An arginine sits in a loop at the binding site of this target, a DUF6960 family protein from Saezia sanguinis, and the starting nanobody (VHH) makes hydrogen bonds to it from CDR3.

Target: MSEFSKNAFGTCVWNPAQGLELVHSESQATFPQFSVRIFRWIHADAEWLTLQYGDDVYKVKPQIFKAVPAPKFVLGEKVFVQRKKQAGNIVFMGWHFKHKHLVFLIAFDEKNHLVYILRVN

Starting binder: QVQLVESGGGLVQPGGSLRLSCAASGSISSVSAYGWYRQAPGEQRESVASMNSGGITSYADSVKGRFTISRDNAKNTVALQMNSLKPEDTAVYYCHALRLTRILNYHYWGQGTQVTVSS

Backbone model:
């Protein structure tokens, strides 16, 4: 397995007090602060990682990116939830720092009013 | 729901200035950031400038030093001062609002205002 595929997903827990320079100036106003989201690493240059979360793209310094295990589902993926007997879409992918596992939110309606929490050990 | 209405677009000569304004209304107390995007014919929409509730700004490299984003919280307006305009700045400019939650991003868009930089 290539090193790229192992390191394609990670967390970036950040706020401005840690240093504005850790997030690219074009992303600083929109980057989620204190986020438990799992971002996908899609590109890198000498200074910056380019990250994706759904349709949103950000640039950050590599030092705040912490790799997590590759998720089994991706944002936007349609999944059938056996316990609910209902199809829904993945609308959130996050990391549970205490228990070290992935957390997904699955929405069953377009406005995300009916959601199911899936924890993946 | 967040409603956004842009104004201030127009035709201007290269080197000139324009000020765009955006009036925000509706459920705006939870908006995390306001910004401006632009789209030229045949191009994808691109971010131009953003400002969050803490006053942190972001600018595209192509507009740094020429464009300034500002907010008037009393009037619920967001402005983009555009100086030293170039033909490459010709586009439809869209006001944008972002509501960040711990889980989901919500994006709201205005209808757009045309800016044309031409002699």
């Amino acid at each position: 397995m290539s090193e790229f595929s192992k390191n394609a997903f990670g967390t970036c827990v950040w706020n401005p007090a840690q240093g504005l320079e850790l997030v690219h100036s074009e992303s600083q106003a929109t980057f989620p602060q204190f986020s438990v989201r799992i971002f996908r690493w899609i590109h890198a240059d000498a200074e910056w990682l380019t990250l994706q979360y759904g349709d949103d793209v950000y640039k950050v310094k590599p030092q705040i990116f912490k790799a997590v295990p590759a998720p089994k589902f991706v944002l936007g993926e349609k999944v059938f939830v056996q316990r609910k007997k209902q199809a829904g879409n993945i609308v959130f992918m996050g990391w549970h720092f205490k228990h070290k596992h992935l957390v997904f939110l699955i929405a069953f309606d377009e406005k995300n009013h009916l959601v199911y929490i899936l924890r993946v050990n | 729901q967040v409603q956004l209405v842009e104004s201030g677009g127009g035709l201007v000569q290269p080197g000139g200035s324009l000020r765009l304004s955006c009036a925000a209304s509706g459920s705006i107390s939870s908006v995390s950031a306001y910004g401006w995007y632009r789209q030229a014919p045949g191009e994808q929409r691109e971010s131009v400038a953003s400002m969050n509730s803490g006053g942190i700004t972001s600018y595209a490299d192509s507009v740094k030093g020429r464009f300034t984003i500002s907010r008037d919280n009393a009037k619920n307006t967001v402005a983009l001062q555009m100086n030293s305009l170039k033909p490459e700045d010709t586009a439809v400019y869209y006001c944008h609002a972002l509501r960040l939650t711990r889980i989901l991003n919500y994006h709201y868009w205005g209808q757009g205002t045309q800016v044309t930089v031409s002699s």

Numbering is sequential along each chain and follows no antibody scheme. At the start, CDR3 meets that arginine, Arg37, along with target Asp56, Tyr58 and a hydrophobic patch of Val91, Phe92 and Leu105. CDR2 lies against target Pro16, Leu20 and the stretch from Ser25 to Ala29. All structures and outcomes here are computed, and none comes from an assay.

## Design 1: Leu104Ile

Leu104Ile probably makes no difference to predicted binding. Both isomers rest against target Val91 and Asn112 from CDR3, so moving the side chain's branch point seems tolerated. The starting binder remains the current lead.

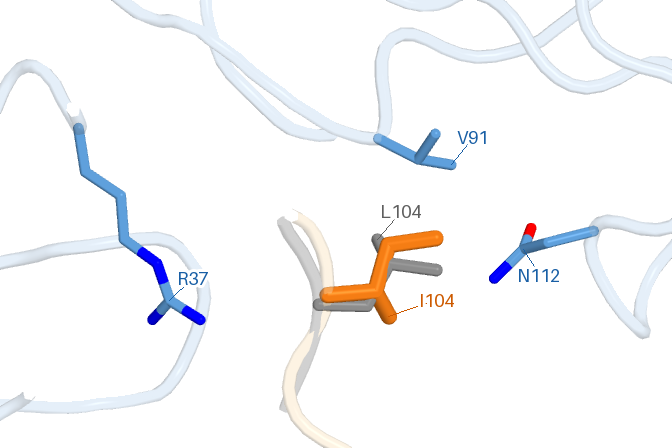
Leu104Ile, with the old side chain gray, the new one orange, and target Arg37, Val91 and Asn112 blue. Only one of the repeated predictions is pictured each time, with dashes for its possible hydrogen bonds; some don't hold up in repeat predictions, and the text doesn't count them.

## Design 2: Ile103Tyr

Ile103Tyr is predicted to render the binder more potent at binding the target. This CDR3 residue still packs against target Phe92 and Leu105, and its backbone gains a hydrogen bond to target Tyr53. An aromatic ring may cover the hydrophobic patch better than isoleucine does. This design becomes the current lead.

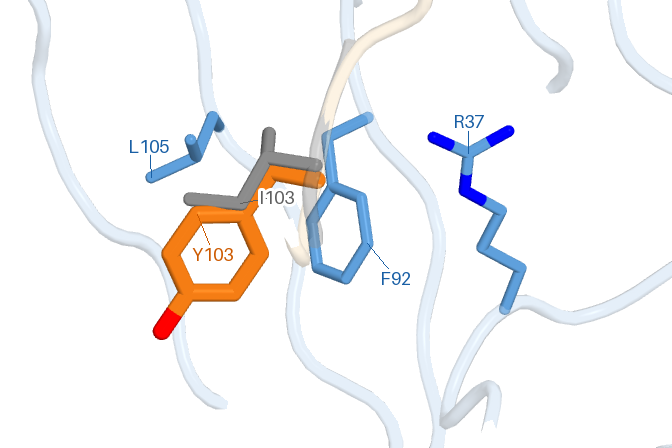
Ile103Tyr beside target Arg37, Phe92 and Leu105.

## Design 3: Tyr103Thr

With Tyr103Thr, the binder is expected to grip the target far worse. No reliable binding pose emerges, so the new contacts are unknown. Small, polar threonine presumably cannot replace the ring against target Phe92 and Leu105, and Tyr103 stays.

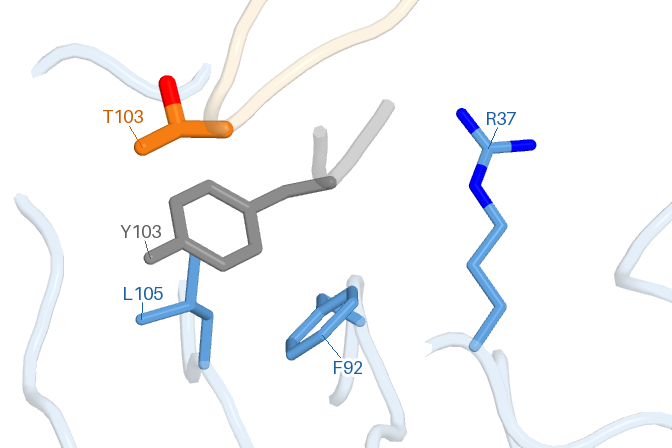
Tyr103Thr laid onto the earlier pose, with target Arg37, Phe92 and Leu105.

## Design 4: Tyr59Ala and Asn105Leu

Carrying Tyr59Ala and Asn105Leu, the modelled complex appears far less stable than the current lead, and its geometry is uncertain. In the lead, CDR2 Tyr59 only grazes target Ser25 and Glu26, whereas CDR3 Asn105 hydrogen-bonds to target Arg37, Asp56 and Tyr58. A leucine side chain cannot make those bonds, so it is the likelier cause, though the pair does not isolate it. Neither is kept.

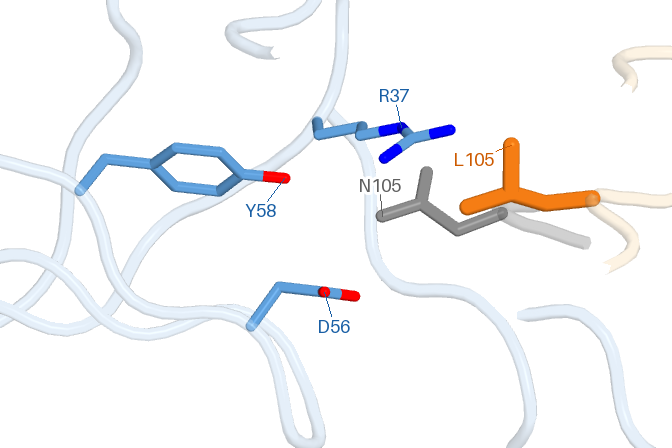
Asn105Leu laid onto the earlier pose, with target Arg37, Asp56 and Tyr58.

## Design 5: Tyr103Ala and Leu104Val

With Tyr103Ala and Leu104Val, predicted affinity falls sharply, and the binder cannot be placed with confidence. Both substitutions shorten side chains that cover target Val91, Phe92 and Leu105, which plausibly leaves that patch exposed. Their shares of the loss are unknown, and both are dropped.

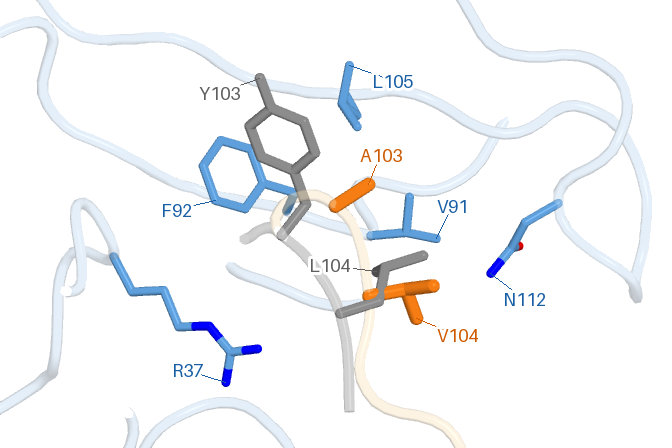
Tyr103Ala and Leu104Val superimposed on the earlier pose, near target Val91, Phe92 and Leu105.

## Design 6: Ser58Thr and Leu100Asn

Ser58Thr with Leu100Asn probably impairs binding, as modelled. In CDR2, Ser58 hydrogen-bonds to the backbone of target Ser25, Gln28 and Ala29. Threonine packs there without those bonds, perhaps because its methyl group displaces the hydroxyl. In CDR3, Leu100 rests on target Pro32, while asparagine only brushes Thr30 and Pro32. Either loss could matter, and the lead is unchanged.

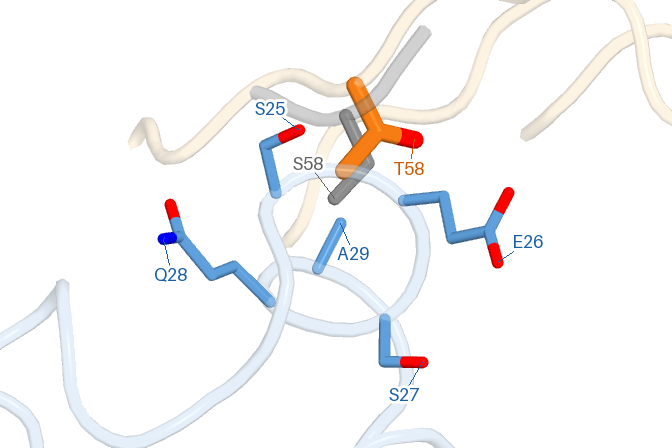
Ser58Thr beside the target stretch from Ser25 to Ala29.

## Design 7: Tyr59Val and Arg102Lys

Tyr59Val and Arg102Lys leave the binder's predicted potency about the same. Binder position 59 skims target Ser25 and Glu26 with either residue. In CDR3, lysine keeps arginine's charge and its faint contact with target Arg37 and Phe92, though not with Val36. Neither original side chain seems to contribute much, and the pair is not carried forward.

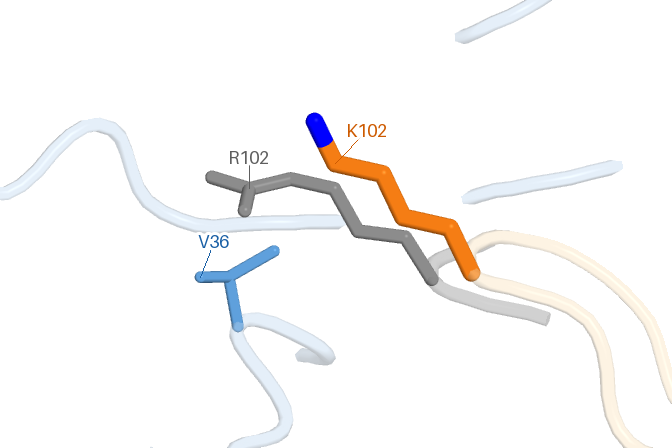
Arg102Lys near target Val36.

## Design 8: Asn105Glu

With Asn105Glu, the binder is predicted to grip the target far worse, and no dependable pose is found. Glutamate could in principle pair with target Arg37, but it is longer than asparagine, lacks its hydrogen-bond donor and brings negative charge toward target Asp56. Any of these might upset the polar network, so the cause is open. The lead keeps Asn105.

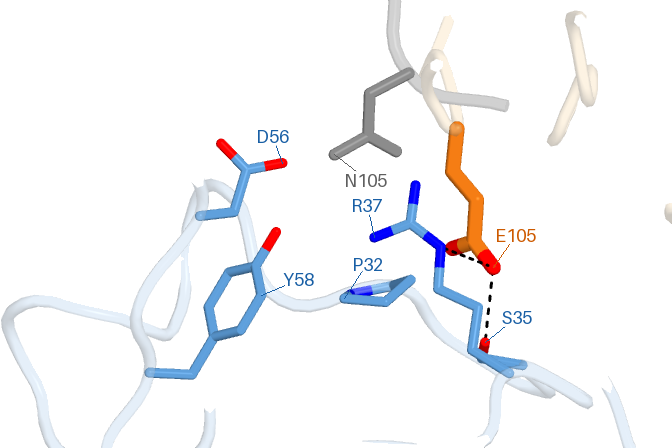
Asn105Glu among target Arg37, Asp56 and Tyr58.

## Design 9: Leu104Ala

Carrying Leu104Ala, the computed complex appears much less stable than the current lead and has no well-defined arrangement. In the lead, Leu104 packs against target Val91 and its backbone hydrogen-bonds to target Arg37. Alanine offers the same backbone, and isoleucine is tolerated in design 1, so lost hydrophobic bulk is the likely explanation. Leu104 stays.

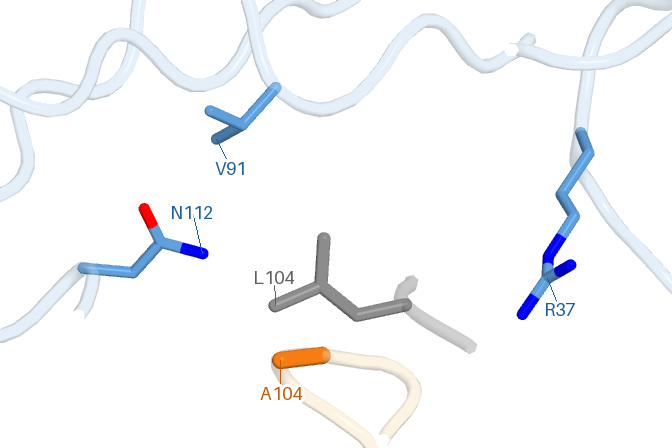
Leu104Ala laid onto the earlier pose, with target Arg37, Val91 and Asn112.

## Design 10: Ser58Leu and Tyr103Trp

With Ser58Leu and Tyr103Trp, computed affinity falls steeply, leaving no trustworthy pose. Leucine lacks the hydroxyl that ties binder Ser58 to the target backbone, and tryptophan may be too large for the space beside target Phe92 and Leu105. Neither is kept, but the pair cannot show whether tryptophan alone is harmful.

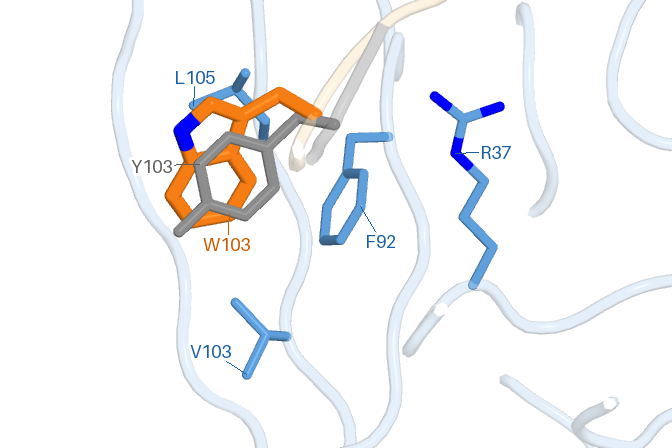
Tyr103Trp with target Arg37, Phe92, Val103 and Leu105.

## Design 11: Leu100Arg and Asn105Asp

Leu100Arg with Asn105Asp probably improves binding, according to the prediction. Arg100 preserves the packing against target Pro32 and adds a hydrogen bond to the backbone of target Thr30. Asp105 trades asparagine's hydrogen bonds for a salt bridge with target Arg37. These gains seem to outweigh two close pairs of like charges, Arg100 with target Arg37 and Asp105 with target Asp56.

Elsewhere, binder Asn52 gains a hydrogen bond to the backbone of target Ala29. Binder Leu98 stops packing against target Thr30, and the backbones of Thr101 and Tyr103 lose their bonds to target Arg37 and Tyr53, respectively. The credit belongs to the pair, and this design becomes the current lead.

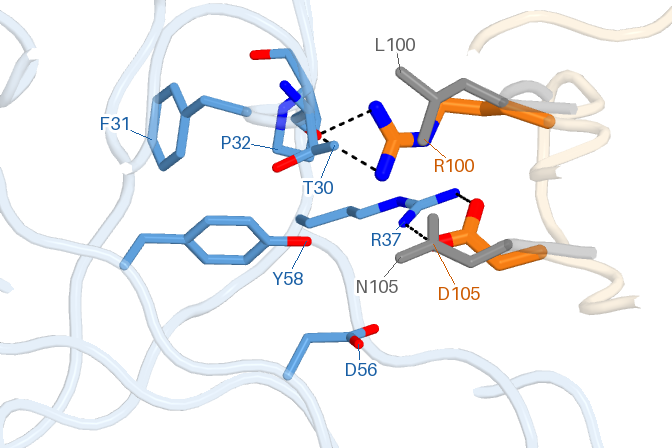
Leu100Arg and Asn105Asp with target Thr30, Pro32, Arg37, Asp56 and Tyr58.

## Design 12: Arg100Ala and Tyr103Ile

Arg100Ala and Tyr103Ile are predicted to render the binder far less potent. Alanine gives up arginine's hold on target Thr30 and Pro32 and finds no lasting contact. Isoleucine still meets target Phe92 and Leu105, although design 2 favors tyrosine there. Both substitutions may contribute, and both are discarded.

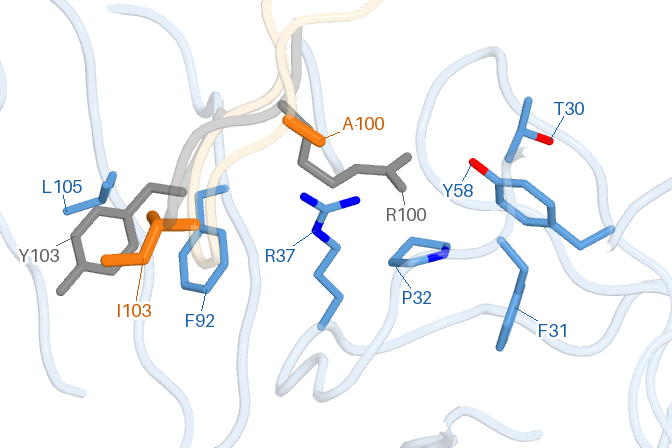
Arg100Ala and Tyr103Ile with target Thr30, Pro32, Phe92 and Leu105.

## Design 13: Ala33Ser

With Ala33Ser, the binder is expected to grip the target about the same. This CDR1 residue just reaches target Ala29, and serine adds only a glancing contact with Thr30. Binder Asn52 loses its hydrogen bond to the Ala29 backbone, with no evident net cost. The lead keeps Ala33.

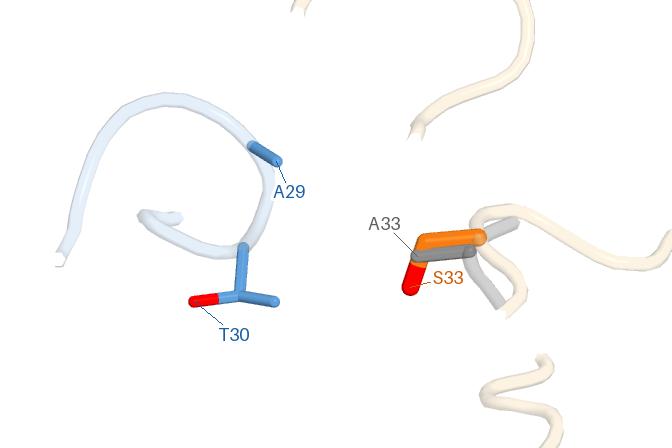
Ala33Ser beside target Ala29 and Thr30.

## Design 14: Arg100Asp

Carrying Arg100Asp, the modelled complex appears far less stable than the current lead. Aspartate turns the like-charge encounter with target Arg37 into a salt bridge, yet loses the bond to target Thr30 and the packing against Pro32. Reaching that loop apparently matters more than complementing Arg37, which already has binder Asp105 as a partner in the lead. Arg100 stays.

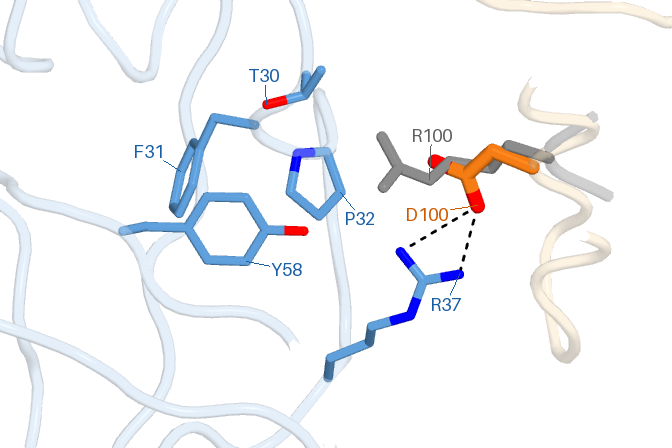
Arg100Asp with target Thr30, Phe31, Pro32, Arg37 and Tyr58.

## Design 15: Arg102Lys

With Arg102Lys, predicted affinity stays where it was. Arginine lightly touches target Phe92, and lysine makes similarly slight contact with Arg37 and Phe92. As in design 7, one flexible, positive side chain seems to serve as well as the other, and the lead is unchanged.

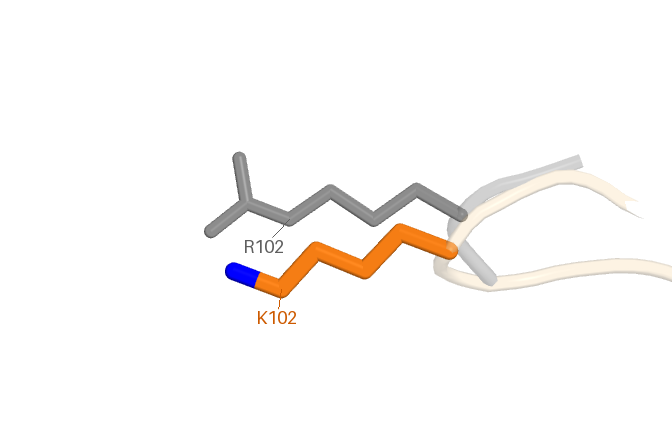
Arg102Lys, with no target residue close enough to be drawn.

## Design 16: Arg102Phe and His107Arg

Arg102Phe with His107Arg probably improves binding, as computed. Both CDR3 positions previously make only marginal contact. Phe102 now lays its nonpolar ring against target Val36, and Arg107, longer and more reliably charged than histidine, forms a salt bridge with target Asp56. The backbone of binder Thr101 also regains its bond to target Arg37, and binder Leu104 adds packing against target Leu105. Neither substitution is tested alone, and both enter the current lead.

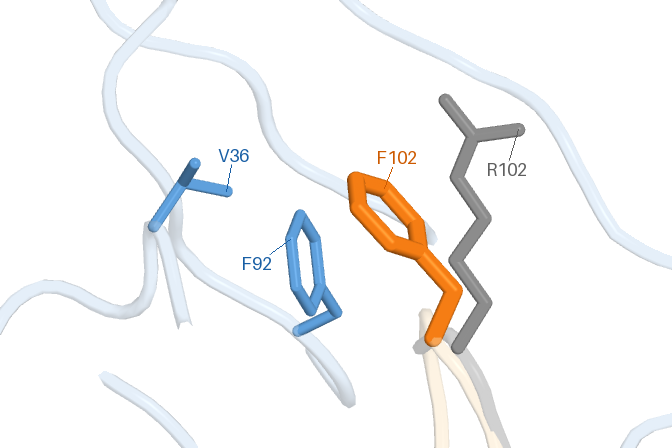
Arg102Phe beside target Val36 and Phe92.

## Design 17: Ser58Ile and Arg100Pro

Ser58Ile and Arg100Pro are expected to render the binder much less potent, and its placement becomes uncertain. Isoleucine cannot reproduce serine's hydrogen bonds to the target backbone. Proline lacks arginine's reach toward target Thr30 and may also distort CDR3. Either could account for the result, and neither is kept.

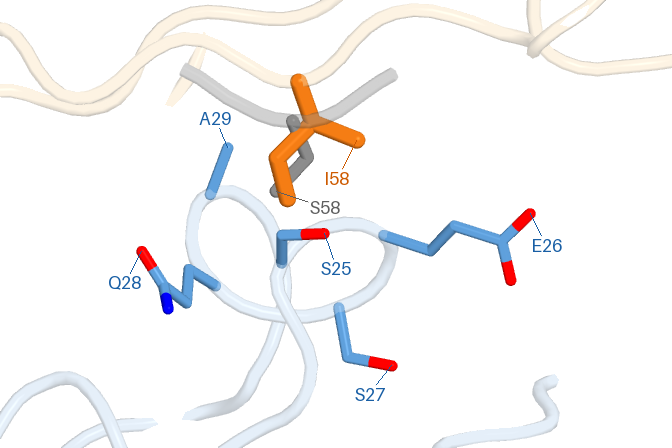
Ser58Ile beside the target stretch from Ser25 to Ala29.

## Design 18: Ile56Asn and Thr57Trp

With Ile56Asn and Thr57Trp, the binder is predicted to grip the target worse. In CDR2, Ile56 nestles against target Pro16, Leu20 and Gln28, where polar asparagine makes only loose contact. Binder position 57 merely skirts target Ser25, Gln28 and Ala29 with either residue. Lost hydrophobic packing is therefore the more plausible cause, though it is not isolated. Both substitutions are dropped.

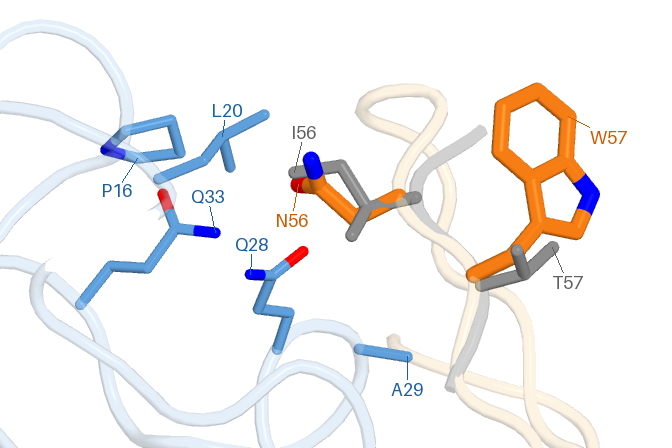
Ile56Asn and Thr57Trp with target Pro16, Leu20, Gln28, Ala29 and Gln33.

## The final design and what the target wants

Design 16 is the best overall. It carries Leu100Arg, Arg102Phe, Ile103Tyr, Asn105Asp and His107Arg, all in CDR3, and is predicted to bind far better than the starting nanobody, with a confidently modelled interface.

Final binder: QVQLVESGGGLVQPGGSLRLSCAASGSISSVSAYGWYRQAPGEQRESVASMNSGGITSYADSVKGRFTISRDNAKNTVALQMNSLKPEDTAVYYCHALRRTFYLDYRYWGQGTQVTVSS

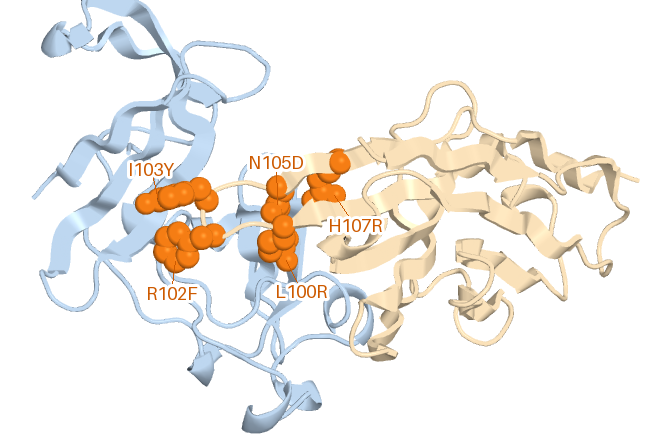
The whole final complex, with the target pale blue, the binder pale orange and the side chains that differ from the start as orange spheres.

The predictions favor a CDR3 that covers target Val91, Phe92 and Leu105 with tyrosine at binder position 103 and leucine or isoleucine at 104. At 100 they favor arginine, which both packs against target Pro32 and bonds to the Thr30 backbone. Asp105 and Arg107 complement target Arg37 and Asp56, and Phe102 covers target Val36, though the support for these three comes only from paired substitutions. In CDR2, the favored residues are a hydrophobic isoleucine at 56 and a small, hydrogen-bonding serine at 58, again on evidence from pairs. Binder positions 33 and 59 appear to allow some variation.

The predictions argue against small side chains at binder positions 103 and 104, glutamate at 105, and aspartate at 100 despite the salt bridge it offers. Less certainly, they also disfavor leucine at 105, other short residues at 100, a polar residue at 56 and anything bulkier than serine at 58.